Student: The target is a DUF3127 domain-containing protein, with this sequence: MDLVLNCKVKKVGQLQTGTSKAGNPWQKRNLLVEEIGSMYAKEVYFYVMGNLCDLQLKEGDTITAHLEIRAREYQGKYYNEVGCFKIDMPQLAQAPAPAPSPAPAQPERRDDLPF

The starting binder is this nanobody: QVQLQESGGGLVQPGGSLRLSCSASGSRLVIYGMGWYRQALGKQRELVANIYSTGTTKYIDSVKGRFTISRDNAKNMVYLQMNSLKPEDTAVYFCNALFFRLFDPDDLVSYWGQGTQVTVSS

The two are predicted to dock like this:
Amino acid sequence: MDLVLNCKVKKVGQLQTGTSKAGNPWQKRNLLVEEIGSMYAKEVYFYVMGNLCDLQLKEGDTITAHLEIRAREYQGKYYNEVGCFKIDMPQLAQAPAPAPSPAPAQPERRDDLPF
Amino acid sequence: QVQLQESGGGLVQPGGSLRLSCSASGSRLVIYGMGWYRQALGKQRELVANIYSTGTTKYIDSVKGRFTISRDNAKNMVYLQMNSLKPEDTAVYFCNALFFRLFDPDDLVSYWGQGTQVTVSS
């Protein structure tokens, strides 16, 4: 499921790095954002990978985030992952389309789950 | 759908320089790495240089010290600065990109450009 969210950056996580099972180096960064254009604005937590980790996002930046939500299984339990595959920077964020309604709250998920 | 567009090839004298550029476009651009391969007439395609999203670079020995790969992740661009060009560098140069499918670093998708000709001759 793909979502488009107009939001303000609240927290920029530290860069995380690792090596996949196939030996591929990877990088990941978590972001906490707040939707804009809603009376009851919600916070959303998602990650970026690869080239998107090098965006110089700061707290207070307005962005349009393109999110993908997918289920993951770990040890017989299902969790929703929220990954971001595209970020549009301020000139798109000045287009005044309100964000869609936020998804329901997700269970807490550890970022260090193996896979 | 991902498309790669190379530019910057051409004819140059030995000792000269060229800068190749490659842009990636598409709806999903979570890039693991980009690089350059080359294929001389009658030869197999060979790696020239890679740059990974982490910033790590690799070069084949024959171009070290002469070629520099760099990137602009905000623009999804990769560049190959080629200095001190030699006739043996004559080839079609292809941009290559690896993308994360489904945010899985073990599930990469490879795309190729159409190539740009580099000719080094007096």

How does it sit?

Tutor: All structures and outcomes here come from a prediction model, and real binding may differ. Numbering runs sequentially along each chain. In the binder's CDR1, Arg28 forms salt bridges with target Asp2 and Glu68, while Val30 packs against target Met49 and Phe85. CDR2 meets target Gln27 and Gly50, and framework residues hydrogen-bond to target Asn51 and Asp54. In CDR3, Phe103 lies across the target's strands, and Asp106 reaches target Ser20 and the adjoining loop.

Student: Does R28W/S53Y/L102E improve complementarity with the target?

Tutor: No, predicted binding worsens. Arg28 gives up its charge, Ser53 beside target Gln27 and Gly50 becomes bulky, and Leu102, whose backbone bonds to target Arg70, becomes acidic. No reliable pose emerges, and the blame cannot be divided.

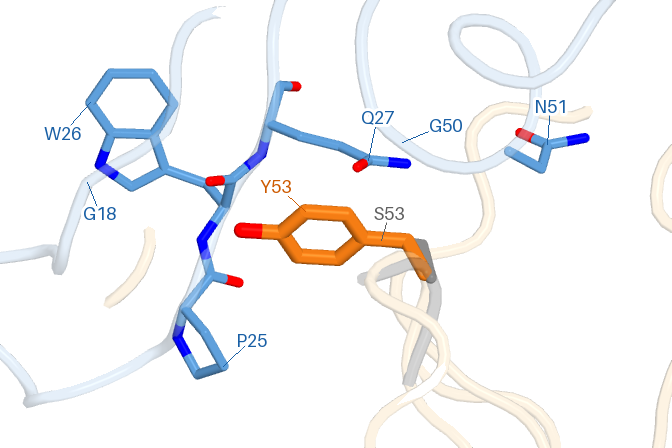
S53Y near target Gln27 and Gly50, overlaid on the earlier pose, with the old side chain gray, the new orange and target residues blue. Here and below, any dashes link polar atoms that lie close in one sampled model; some don't hold up in repeat predictions, and the text doesn't count them.

Student: Consider V30I/I31A. Does it raise, lower or preserve binding?

Tutor: It lowers predicted binding, and the pose becomes uncertain. Ile30 adds a carbon beside target Met49 and Phe85, while Ala31 removes most of a side chain that rests on target Asn51. Either could be responsible.

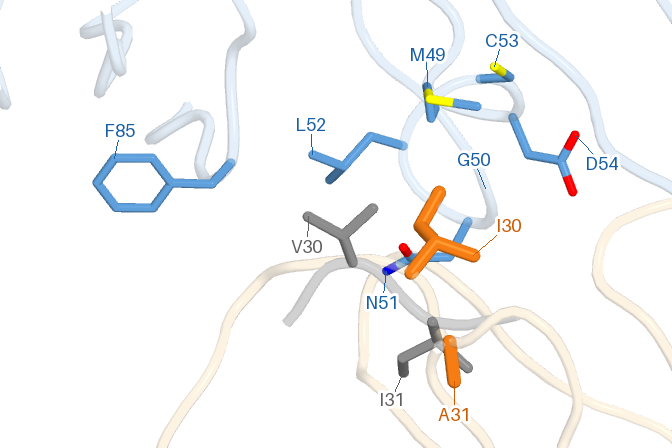
V30I/I31A near target Met49, Asn51 and Phe85, overlaid on the earlier pose.

Student: Is I31S a favourable change?

Tutor: No, it is predicted to be unfavourable, with no dependable pose. Ile31 both packs against target Asn51 and hydrogen-bonds to it through the backbone. Serine has the same backbone, so I infer that nonpolar bulk helps position the loop.

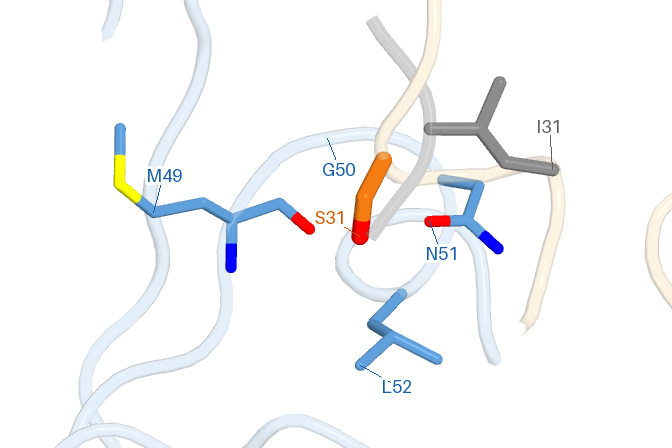
I31S near target Gly50 and Asn51, overlaid on the earlier pose.

Student: Does L98K/P105I improve the fit?

Tutor: Yes, predicted binding improves, making this the incumbent, our best design so far. In CDR3, neither Leu98 nor Lys98 steadily touches the target. Pro105 contacts target Ser20, Asn24 and Trp26, whereas Ile105 keeps only Trp26. The pose shifts, and framework Asn73 gains a hydrogen bond to target Asn51. Removing proline may let the loop resettle, but neither change is isolated.

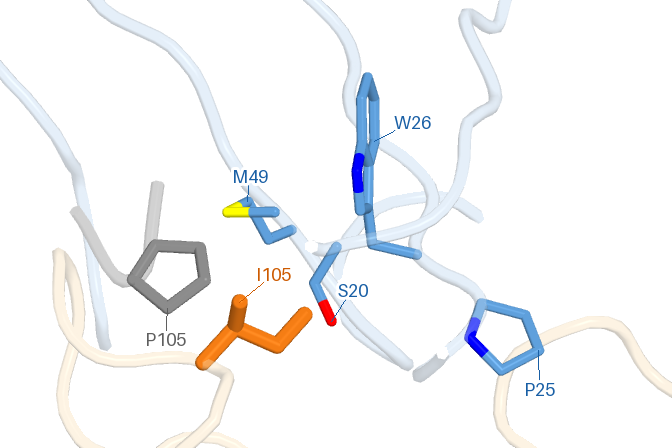
P105I near target Ser20 and Trp26.

Student: Does V30S/F103Q raise, lower or preserve binding?

Tutor: It lowers predicted binding sharply, leaving no trustworthy pose. In the incumbent, Val30 touches target Phe85, and Phe103 packs against target Tyr47, Glu68, Ile69, Arg70 and Glu81. Even charged residues have nonpolar stems for a ring to lie on, so the polar replacements probably sacrifice useful packing.

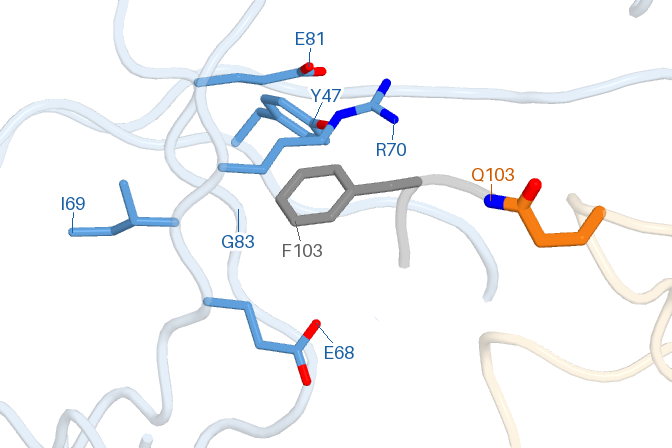
F103Q near target Tyr47, Glu68 and Arg70, overlaid on the earlier pose.

Student: Is V30I favourable by itself?

Tutor: Yes, the prediction is favourable, and it becomes the incumbent. Val30 reaches only target Phe85, but Ile30 also reaches Met49, apparently filling that hydrophobic patch better. The pose shifts, bringing framework Tyr37 against the target's tail. This also casts suspicion on Ala31 in the earlier pair, though the background differs.

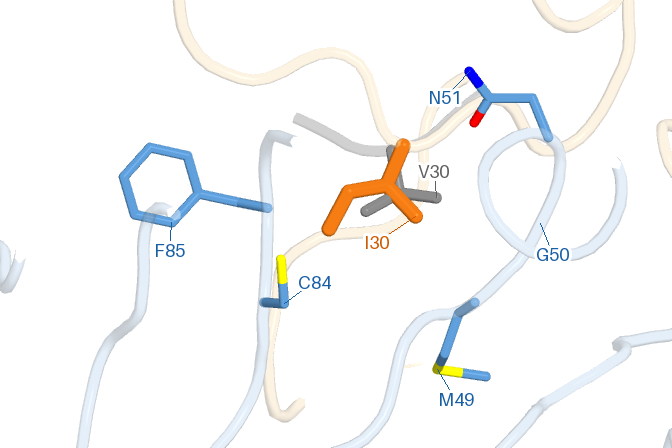
V30I near target Met49 and Phe85, with the old binder overlaid on the new pose.

Student: Does R28Y/Y32T improve complementarity?

Tutor: No, modelled binding worsens. Tyr28 stays against target Phe85 but loses the salt bridges. Thr32 exchanges the ring's packing on target Asn24, Pro25 and Phe115 for a hydrogen bond to the Pro25 backbone. The pose moves and framework contacts with the tail disappear, so several losses could contribute.

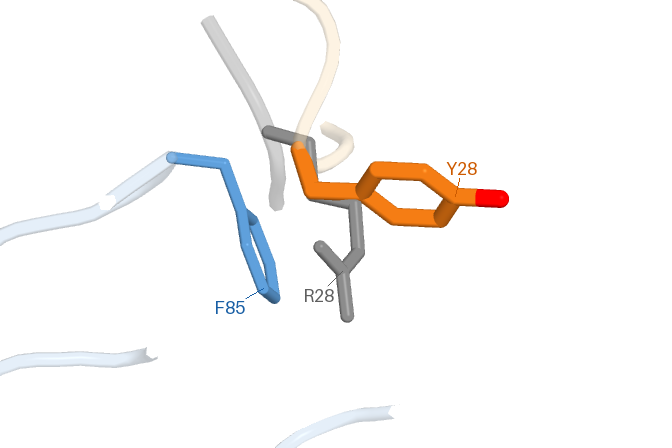
R28Y near target Phe85, with the old binder overlaid on the new pose.

Student: What does I30Y/K58S/D106N do to binding?

Tutor: It greatly lowers predicted binding, and no convincing pose remains. Tyrosine may crowd the target's Met49 and Phe85 patch. Asn106 removes the charge from an aspartate that hydrogen-bonds to target Ser20 and the Lys21 and Ala22 backbone. Lys58 in CDR2 only grazes target Phe115, making it a less obvious suspect.

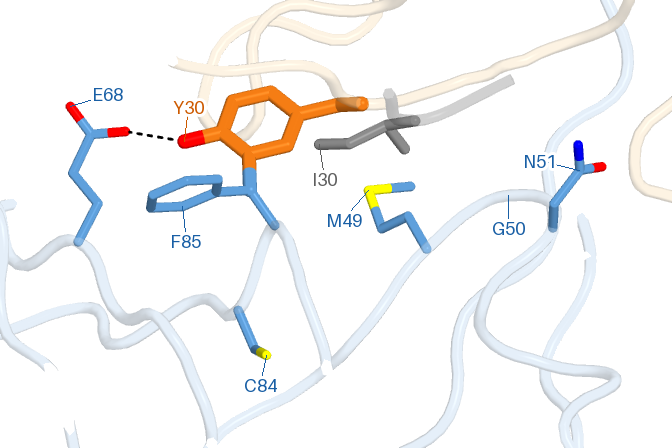
I30Y near target Met49 and Phe85.

Student: Would S27R/N50T/I105V be favourable?

Tutor: No, it is computed to be unfavourable. Arg27 in CDR1 gains a salt bridge to target Asp2, Thr50 in CDR2 still touches target Phe115, and Val105 keeps isoleucine's contacts around target Trp26. However, binder Tyr37, Arg45 and Tyr52 lose contacts with the tail, which may outweigh the new bridge.

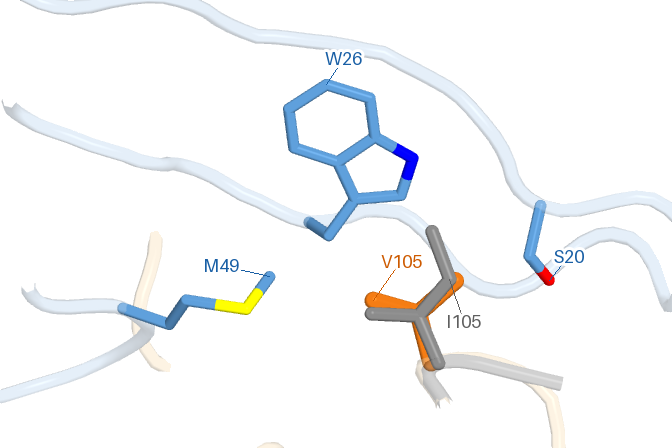
I105V near target Ser20, Trp26 and Met49.

Student: Does I31L improve the interface?

Tutor: No, predicted binding becomes much worse, without a credible pose. Leucine matches isoleucine's size but branches farther from the backbone. Against target Asn51, shape seems to matter, at least with these neighbouring residues.

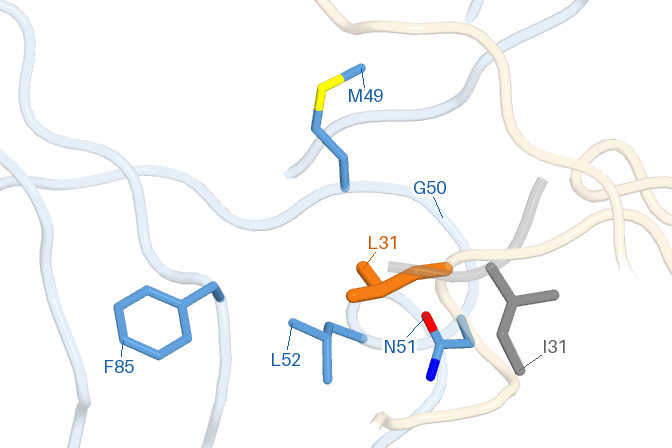
I31L near target Gly50 and Asn51, overlaid on the earlier pose.

Student: Consider I31M/G33D/T54R. Does binding rise, fall or hold?

Tutor: It falls steeply in the prediction, and the binder finds no clear placement. Met31 replaces the branched residue against target Asn51. Gly33, skimming target Phe115, and Thr54, packed against target Gln27, both become larger and charged. Crowding is plausible, but no single cause is established.

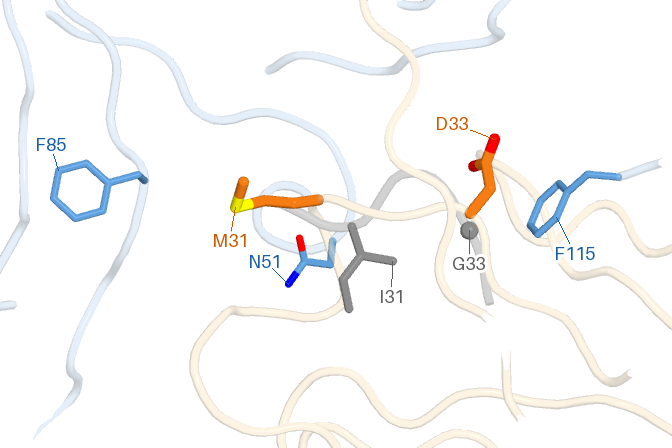
I31M/G33D near target Asn51, Phe85 and Phe115, overlaid on the earlier pose.

Student: Is I31L/Y32L/S53T favourable?

Tutor: Yes, it is predicted to be favourable and becomes the incumbent. Leu31 only brushes target Gly50 and Asn51, and Leu32 retains target Asn24 while releasing Pro25 and Phe115. Thr53 keeps serine's backbone bond to target Gln27 and adds packing on Asn51, while binder Thr54 gains target Pro25 and Trp26. Since I31L alone loses, its companions appear to compensate, perhaps through threonine's extra methyl group.

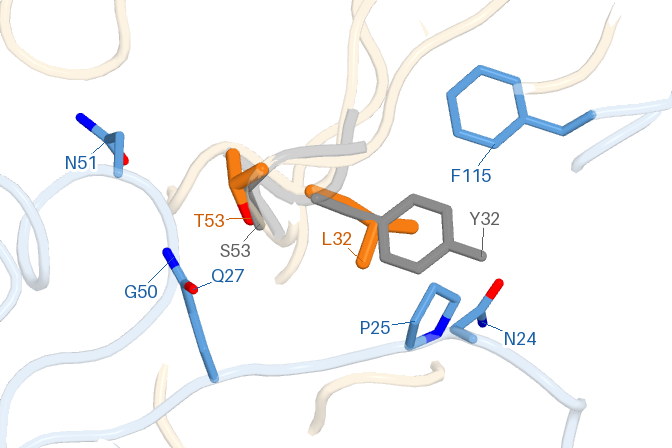
S53T and Y32L near target Asn24, Pro25, Gln27 and Asn51.

Student: Does K58N/L108P/V109E improve complementarity?

Tutor: Predicted binding does improve, so this is the new incumbent. Yet Lys58's hydrogen bond to the target Phe115 backbone goes, as does the light contact of CDR3 residues Leu108 and Val109 with the target. None of the replacements makes steady contact, so the contacts do not explain the gain.

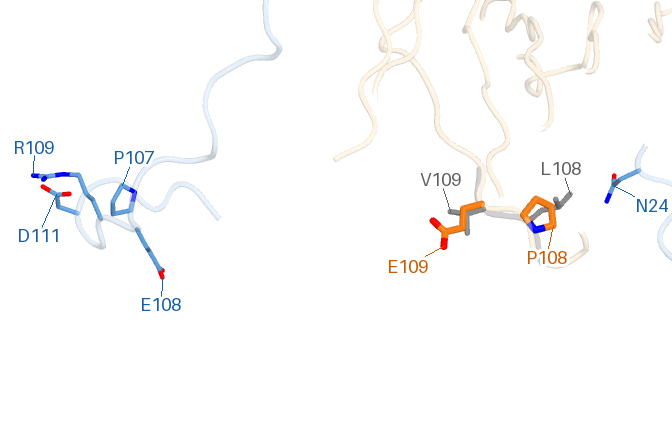
V109E and L108P near target Asn24, Pro107 and Asp111.

Student: Does L29F/L32R/I105E raise, lower or preserve binding?

Tutor: It lowers predicted binding considerably. Binder positions 29 and 32 keep much the same contacts, with target Phe85 and Asn24 respectively. Glu105, however, loses isoleucine's packing on target Asn24 and Trp26, and neighbouring Asp106 loses hydrogen bonds. A carboxylate probably suits that aromatic surface poorly, although it is not tested alone.

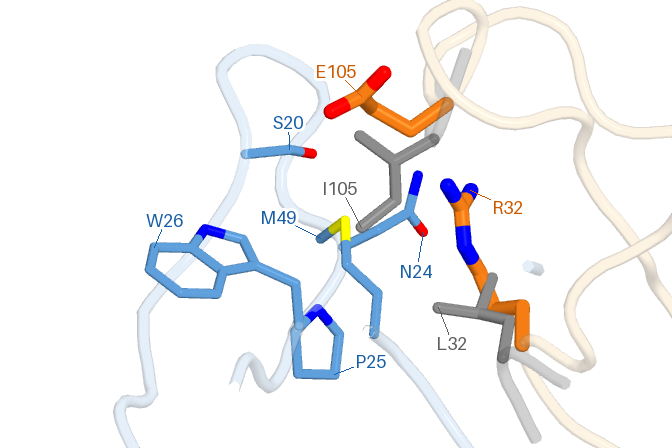
I105E and L32R near target Asn24, Trp26 and Met49.

Student: Is L31M/Y52V/L102F favourable?

Tutor: No, it is expected to be strongly unfavourable. Phe102 spreads beyond leucine's footprint to target Val48, Met49, Cys84 and Phe85, though it leaves Glu68, and Val52 still touches target Pro25. But Met31 loses the backbone bond to target Asn51, and binder Thr53 stops packing there. Wider contact in CDR3 may not compensate for loosening around Asn51.

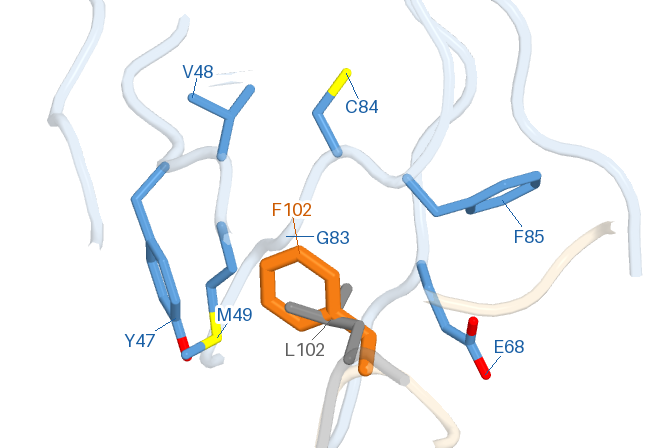
L102F near target Tyr47, Met49 and Phe85.

Student: Does Y52V/D106W improve the fit?

Tutor: No, modelled binding is far worse, with no reliable pose. Val52 removes the ring resting on target Pro25. Trp106 replaces a small carboxylate that bonds to target Ser20, Asn24 and the loop backbone between them. Tryptophan cannot accept hydrogen bonds in the same way, though either change could hurt.

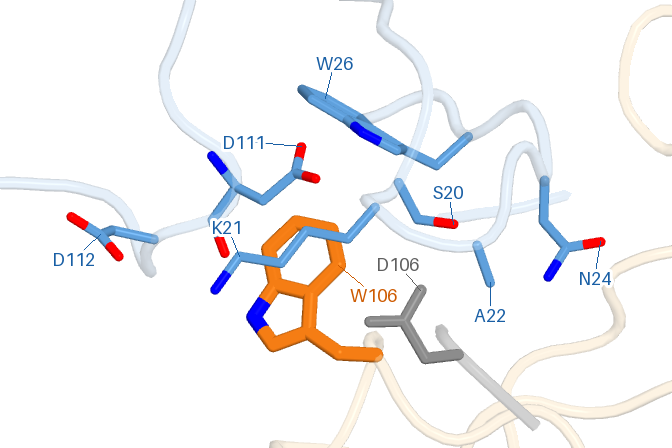
D106W near target Ser20, Lys21, Ala22 and Asn24.

Student: Consider R28E. Which way does binding go?

Tutor: Predicted binding is roughly preserved, and the incumbent stays. Glu28 loses the salt bridges to target Asp2 and Glu68 and sits near Asp2's like charge. However, it still packs on target Phe85 and pairs with target Lys86. This mixed surface apparently offers a partner for either charge.

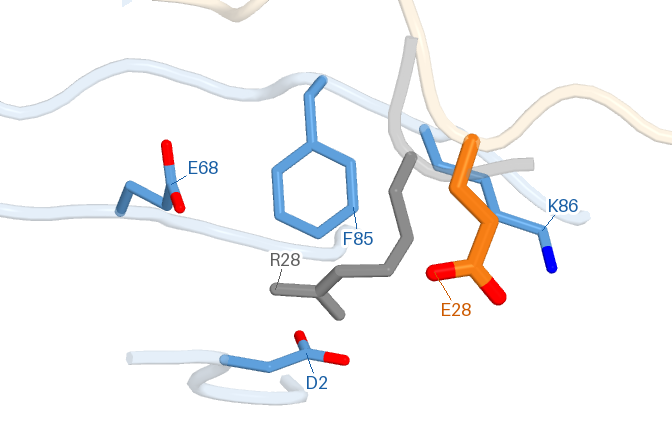
R28E near target Asp2, Glu68, Phe85 and Lys86.

Student: Is L29I/Y52G/T53R favourable?

Tutor: No, the prediction is strongly unfavourable, and the pose is unresolved. Leu29 has only glancing contact with target Phe85, but Gly52 removes the side chain against target Pro25, and Arg53 puts a long, charged group where threonine fits against target Gly50 and Asn51. The CDR2 changes are the likelier causes.

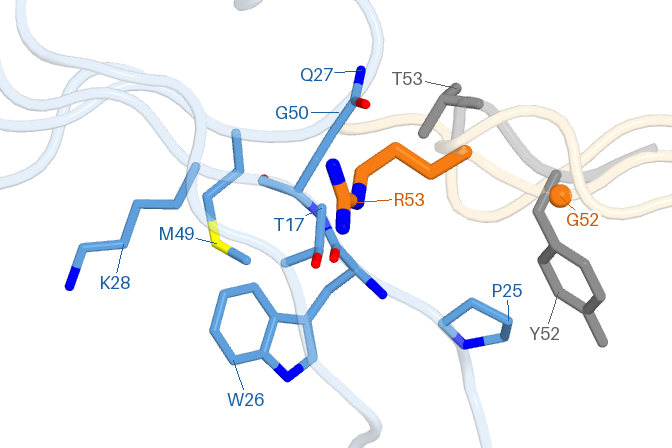
T53R and Y52G near target Pro25, Gln27 and Gly50, overlaid on the earlier pose.

Student: Which design is best overall?

Tutor: The incumbent, carrying V30I/I31L/Y32L/S53T/K58N/L98K/P105I/L108P/V109E. It has a confidently modelled interface and is predicted to bind far better than the start. Its sequence is: QVQLQESGGGLVQPGGSLRLSCSASGSRLILLGMGWYRQALGKQRELVANIYTTGTTNYIDSVKGRFTISRDNAKNMVYLQMNSLKPEDTAVYFCNAKFFRLFDIDDPESYWGQGTQVTVSS

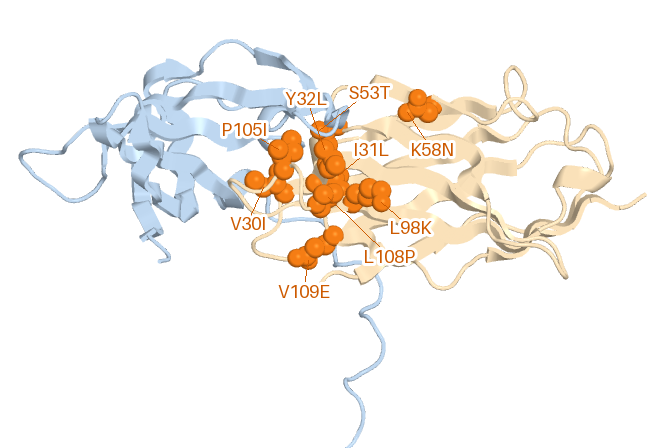
The final complex, with the target pale blue, the binder pale orange and side chains differing from the start as orange spheres.

Student: So what does this target want from a binder?

Tutor: The predictions favour well-fitted nonpolar side chains beside a few polar anchors. The clearest case is isoleucine at binder position 30, against target Met49 and Phe85. Around target Asn51, they favour a branched hydrophobic residue at 31, with leucine succeeding only alongside Leu32 and Thr53. Framework Asn73 and Asn76 add hydrogen bonds to target Asp54 and Asn51 respectively.

Evidence elsewhere comes mostly from combined changes. It favours keeping Tyr52 on target Pro25, Leu102 and Phe103 on the strands around target Glu68, Ile105 on target Trp26, and Asp106 bonded to the loop after target Ser20. Binder position 28 tolerates either charge.

The predictions argue against small or unbranched residues at 31, bulky ones at 30 or 53, polar ones at 103 or 105, and removing the ring at 52 or the carboxylate at 106. They also favour judging neighbouring changes together, since a residue that loses alone can belong to a winning combination.